# An antibody interface with the Sin1 CRIM domain

The target is the CRIM domain of stress-activated map kinase-interacting protein 1 (Sin1) from Drosophila melanogaster. Its site spans helices, loops and strands, mixing exposed prolines and tyrosines with acidic and basic side chains. The binder is an antibody Fv with a heavy and a light chain.

Target sequence: QSQLTEQLAKSPKQAQNRFIEFARFDGTSQVGMQTKRINVFLNMLPEPDRNYPLKICVVATAKIQEVIGFVCYRTSLQYPDVPLKSLQHYALYMTEDNDDMEDFPPLDNREPCSKFGFSQLTLAER

Starting design: VH: QVQLVQSGAEVKKPGASVKVSCKAFGYTFTDYLIHWVRQAPGQGLEWVGWIYPKNGLTRYAQKFQGRVTMTRDTSISTAYMELSRLRSDDTAVYYCARLYYKENEAFDSWGQGTMVTVSS VL: DIQMTQSPSSVSASVGDRVTIACQASQYIFDDLNWYQQRPGKAPQLLIYKASSLHSGVPSRFSGSGSGTDFTLTINSLQPEDFATYYCQQSYNLGTTFGGGTKLEIK

Numbering runs sequentially along each chain shown and follows no antibody scheme. Every structure and change in binding described here is computed, not measured.

In the starting model, heavy CDR-H1 and CDR-H2 meet the target stretch P46, E47, P48 and D49. Heavy CDR-H3 and light CDR-L3 share target Y52, while light CDR-L1 covers the strands carrying target R37 and K55. Each round mutates the parent sequence, meaning the best design so far, and is compared with it.

## The heavy-chain loops

Q: Is the heavy Y101P variant likely to gain or lose affinity for the target?

A: Likely neither. Predicted affinity holds about level, and the parent sequence stays. Heavy Y101 rests against target N51 and Y52 and hydrogen-bonds to their backbone, whereas proline keeps only the packing with target Y52. The backbone hydrogen bond from light S91 to that tyrosine also goes. However, heavy L33 and L99 now reach target Y52 and heavy R59 meets target Y79, which may offset the losses.

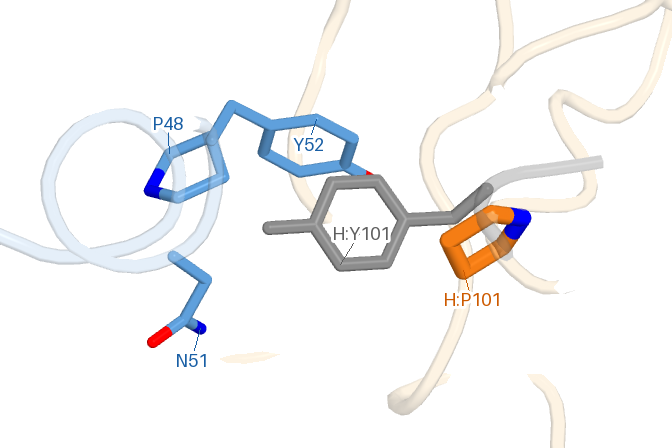
Heavy Y101P is shown near target P48, N51 and Y52, with the old side chain gray, the new one orange and target residues blue. Dashes in these pictures mark polar contacts in a single prediction; the text counts only contacts that most of the models share.

Q: Which binds more strongly, heavy Y52R/Y101V or the parent sequence?

A: The parent sequence, by a wide predicted margin. Its heavy Y52 lies against target E47 and P48, and its heavy Y101 against target N51 and Y52. The variant cannot be placed reliably, so its contacts are unknown. Since heavy position 101 tolerates proline, suspicion falls on losing the heavy Y52 ring, though neither mutation is isolated.

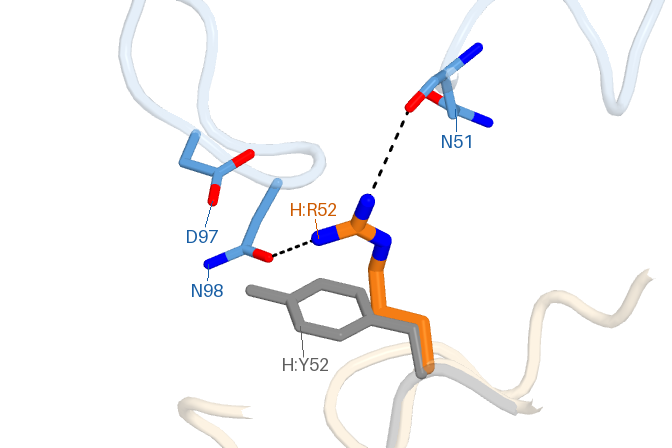
Heavy Y52R is shown with target N51, D97 and N98, the old binder overlaid on the new pose.

Q: Can heavy Y101R/E103K be regarded as beneficial for engaging the target?

A: No, it is predicted to be strongly detrimental. Heavy Y101 engages target N51 and Y52 in the parent sequence, while heavy E103 has no consistent partner. The variant has no dependable binding geometry. Both mutations make CDR-H3 more positive, which may be unwelcome at a site containing target K55.

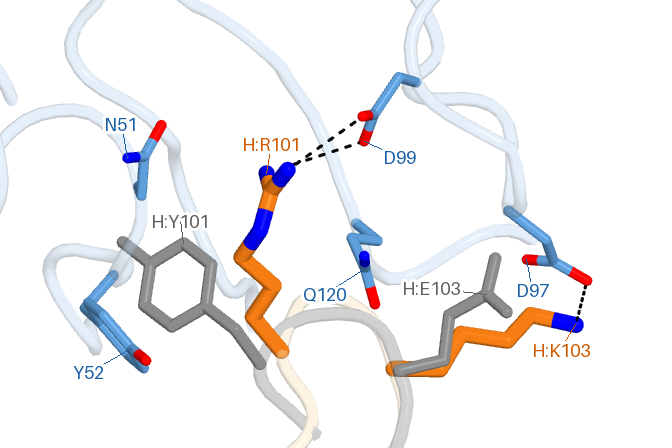
Heavy Y101R/E103K is shown with target N51, Y52, D97, D99 and Q120, the old binder overlaid on the new pose.

Q: Is heavy R59N likely to raise or lower affinity?

A: It is predicted to lower affinity sharply. Heavy R59 forms a salt bridge with target D49, and asparagine is both shorter and uncharged. This mutation alone leaves the complex without a trustworthy model, suggesting that the charge pair helps anchor the heavy chain.

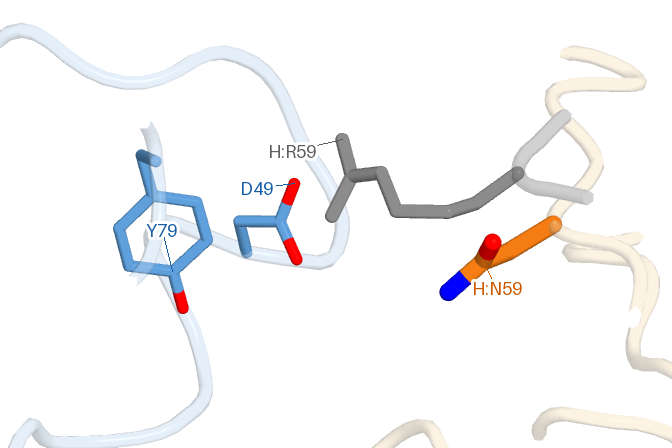
Heavy R59N is shown with target D49 and Y79.

## The strand face and the surroundings of target Y52

Q: How does light F30W/Y92E rank against the parent sequence?

A: The parent sequence is predicted to bind far more strongly. Light F30 nestles against target R37, K55, I56 and C57, and light Y92 hydrogen-bonds to target R74 and the backbone of target K55. No convincing arrangement emerges for the variant. Tryptophan may be too bulky, or glutamate may lack the reach of tyrosine, but their effects cannot be separated.

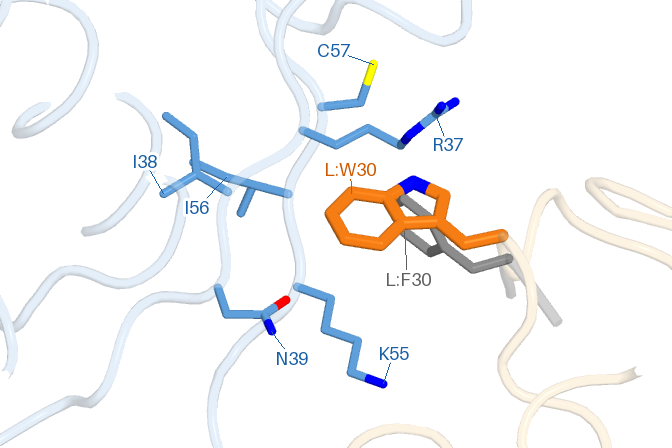
Light F30W is shown with target R37, I38, N39, K55, I56 and C57.

Q: Does heavy E105T/light F30D benefit engagement of the target?

A: No, modelled binding is much worse. Heavy E105 normally touches and hydrogen-bonds to target Y52, while light F30 covers the strand face. The variant's placement is uncertain. Aspartate might seem suited to target R37 and K55, but their long side chains also offer nonpolar surface that a ring probably covers better. Shortening heavy E105 may contribute too.

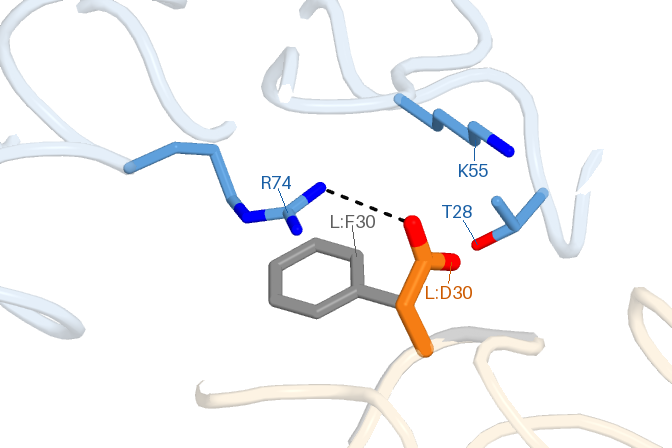
Light F30D is shown with target T28, K55 and R74, the old binder overlaid on the new pose.

Q: Should light N93T be expected to gain or lose affinity?

A: It is expected to gain affinity, and it becomes the parent sequence. Light N93 only grazes target Y52 and Q78, whereas threonine settles against Q78. Neighbouring light Y92 also gains packing with target K55. Threonine's branched side chain plausibly fits this edge better and steadies the loop.

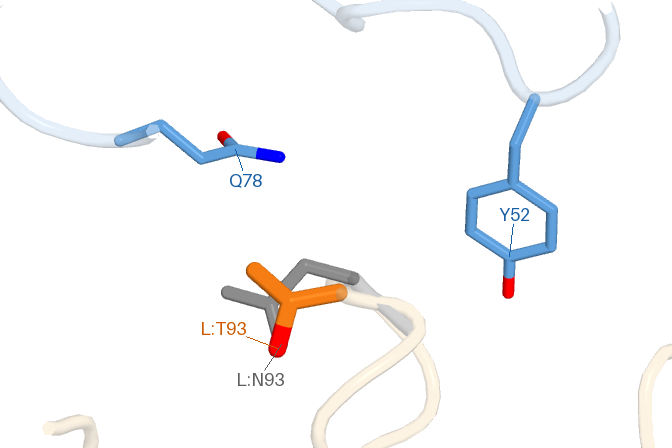
Light N93T is shown with target Y52 and Q78.

Q: Between heavy L99F/Y101S and the parent sequence, which is the stronger binder?

A: The variant is predicted to be stronger, and both mutations carry forward. Heavy L99 has no lasting target contact, but phenylalanine reaches target Y52. Meanwhile, heavy position 101 gives up its contact with that tyrosine on becoming serine. The loop may present a ring more effectively from position 99, although the gain belongs to the pair.

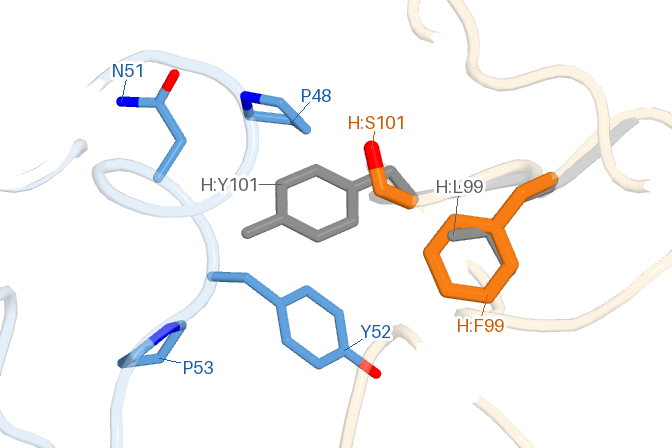
Heavy L99F/Y101S is shown with target P48, N51, Y52 and P53.

## The proline patch and target K55

Q: Can heavy L57E/light T93S be considered helpful for binding?

A: No, it is predicted to be detrimental. Heavy L57 leans on target P46, while glutamate lies against P48 instead. Light S93 only brushes target Q78, where threonine fits closely. Heavy S101 gains contact with target Y52 and light D31 pairs with target R37, but heavy E105 loses its packing with Y52, and light Y28 and S91 lose their hydrogen bonds. Placing an acid near target E47 and D49 could be costly, as could removing threonine's methyl group.

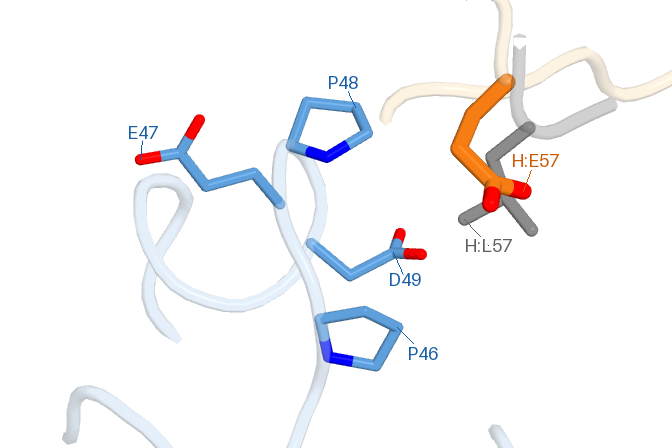
Heavy L57E is shown with target P46, E47, P48 and D49.

Q: Is affinity likely to rise or fall with heavy W50V?

A: Predicted affinity falls steeply. Heavy W50 presses against target P48, whereas valine makes no stable contact. The binder shifts, parting heavy L33 from target P48 and costing heavy Y52 its packing and heavy K54 its salt bridge with target E47. New contacts from heavy L57 and R59 apparently cannot compensate. Aromatic faces suit proline rings, and this tryptophan seems to position its neighbours as well.

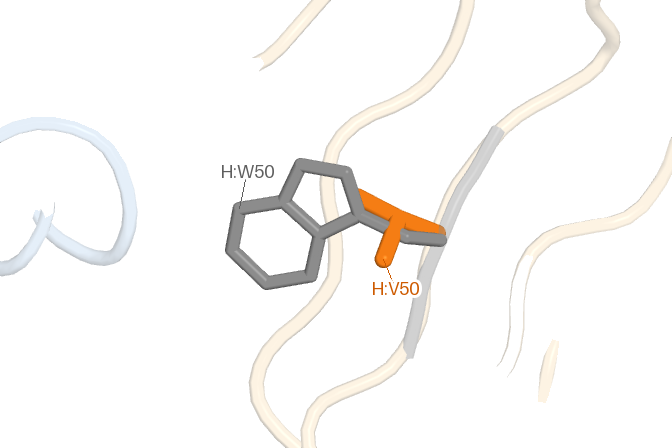
Heavy W50V is shown with the old binder overlaid on the new pose.

Q: Which ranks higher for binding, light D32S/S53N or the parent sequence?

A: The variant is predicted to be slightly stronger and becomes the parent sequence. Light D32 lies against target K55 and forms a salt bridge with it, while serine offers a hydrogen bond instead. Light K50 no longer sits close to the like-charged target K55, and heavy S101 gains contact with target Y52. These changes may repay the lost salt bridge. Light position 53 has no regular target contact before or after, though an indirect contribution remains possible.

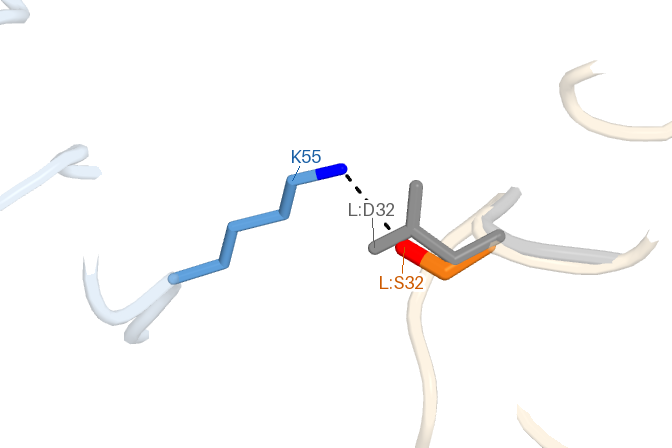
Light D32S is shown with target K55.

## Contacts across both chains

Q: Is heavy L33W/light T93F beneficial for engaging the target?

A: No, the computed effect is severely detrimental. Heavy L33 sits against target P48 and light T93 against target Q78, but the variant finds no credible docking position. Both replacements are much larger, so crowding at either spot is a reasonable inference.

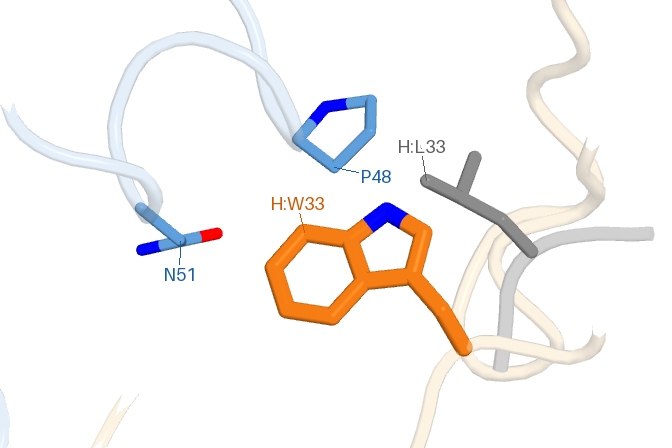
Heavy L33W is shown with target P48 and N51.

Q: Is light Y28N/S91L likely to gain or lose affinity?

A: It is predicted to lose affinity. Light Y28 rests on target T28 and hydrogen-bonds to target R37, whereas asparagine scarcely reaches T28. Light L91 keeps the hydrogen bond to target Y52, which comes from the binder's backbone. Heavy S101 gains a bond to the backbone of target N51 and light D31 pairs with target R37, but heavy L57, light T93 and light L94 lose contact with target P46, Q78 and D49, respectively. The missing ring or the added leucine bulk could be responsible.

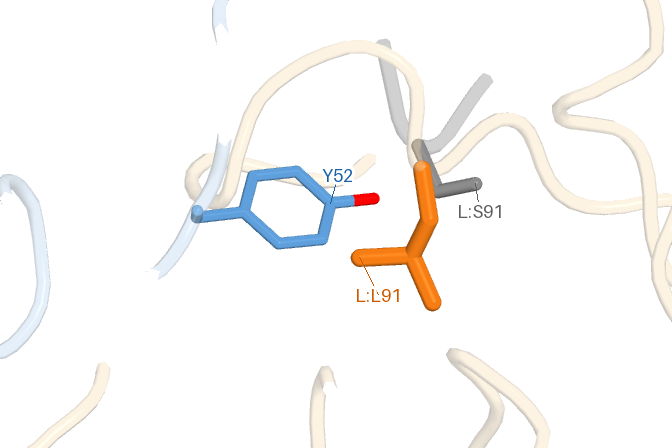
Light S91L is shown with target Y52.

Q: Which holds the target more strongly, heavy W50V/K54N or the parent sequence?

A: The parent sequence is far stronger in the prediction. Valine again loses tryptophan's contact with target P48, and asparagine loses lysine's salt bridge with target E47. Heavy L33, Y52 and N55 also give up contacts on this stretch, although heavy Y52 and L57 find others. Heavy W50V is already very damaging alone, so the cost of K54N is unresolved.

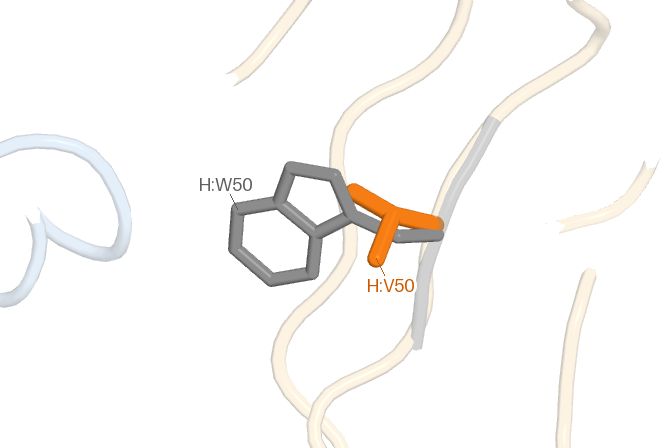
Heavy W50V is shown with the old binder superimposed on this round's pose.

Q: Can heavy F99L/light S32A be regarded as good for binding?

A: No, it is expected to be highly detrimental. Heavy F99 contacts target Y52 and light S32 hydrogen-bonds to target K55, while the variant's model is too uncertain to assign contacts. Earlier parent sequences dock with heavy L99, so that leucine alone seems an incomplete explanation. Losing the polar group at light position 32 may matter, as may having no ring at either heavy position 99 or 101.

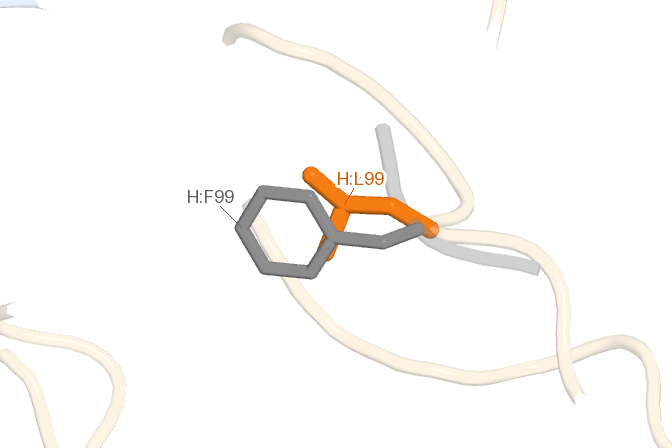
Heavy F99L is shown with the old binder overlaid on the new pose.

Q: Is heavy Y52L/light Q27D likely to strengthen or weaken binding?

A: It is predicted to weaken binding greatly. Heavy Y52 covers target E47 and P48, whereas light Q27 merely skims target R74. The variant has no well-defined placement. Together with the round containing heavy Y52R, this suggests a need for the aromatic ring, though both replacements come with a second mutation.

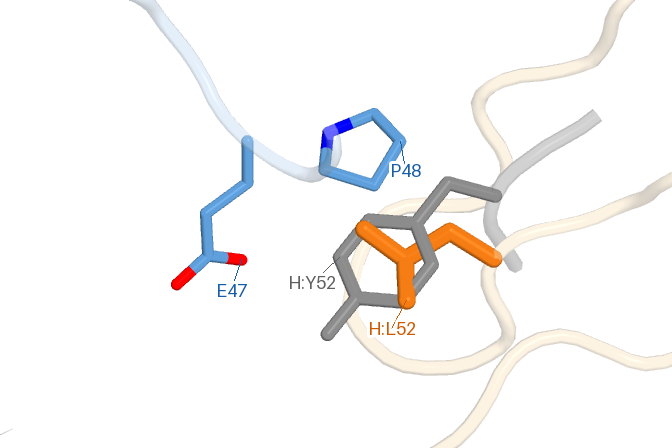
Heavy Y52L is shown with target E47 and P48.

## The whole interface

The best design combines heavy L99F/Y101S with light D32S/S53N/N93T, and it is predicted to bind far better than the starting design.

Its sequence: VH: QVQLVQSGAEVKKPGASVKVSCKAFGYTFTDYLIHWVRQAPGQGLEWVGWIYPKNGLTRYAQKFQGRVTMTRDTSISTAYMELSRLRSDDTAVYYCARFYSKENEAFDSWGQGTMVTVSS VL: DIQMTQSPSSVSASVGDRVTIACQASQYIFDSLNWYQQRPGKAPQLLIYKASNLHSGVPSRFSGSGSGTDFTLTINSLQPEDFATYYCQQSYTLGTTFGGGTKLEIK

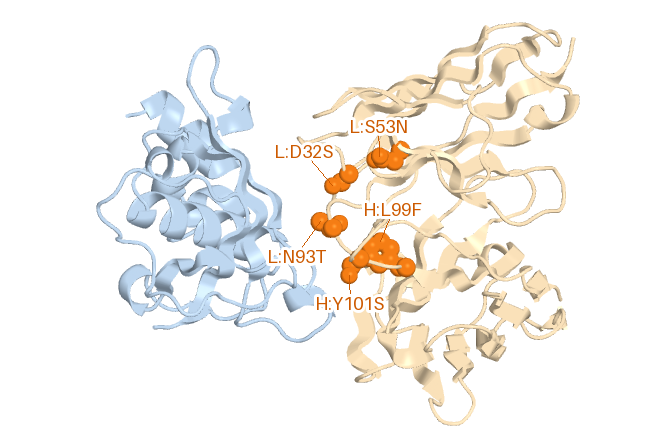
The whole final complex is shown with the target pale blue, the binder pale orange and side chains that differ from the start as orange spheres.

Around target P48, the predictions favor aromatic side chains at heavy W50 and Y52, flanked by leucines at heavy positions 33 and 57. Basic heavy K54 and R59 match target E47 and D49, and heavy N55 bonds to the backbone of E47. The evidence is firmest for heavy W50 and R59, each mutated alone.

Around target Y52, they favor heavy F99 paired with a small S101, supported by heavy E105, light L94 and the backbone of light S91. On the strand face, the preferred design keeps the rings of light Y28, F30 and Y92. Target K55 takes a hydrogen bond from the small, polar light S32 and, in the final model, a salt bridge from heavy E105. Beside target Q78, a compact threonine at light position 93 gives the only predicted gain traced to a single mutation.

The predictions argue against shrinking heavy W50 or neutralizing heavy R59. More tentatively, because the mutations come in pairs, they disfavor replacing heavy Y52 or the light-chain rings, putting bulky aromatics at heavy position 33 or light position 93, placing an acid at heavy position 57, and adding positive charge to CDR-H3.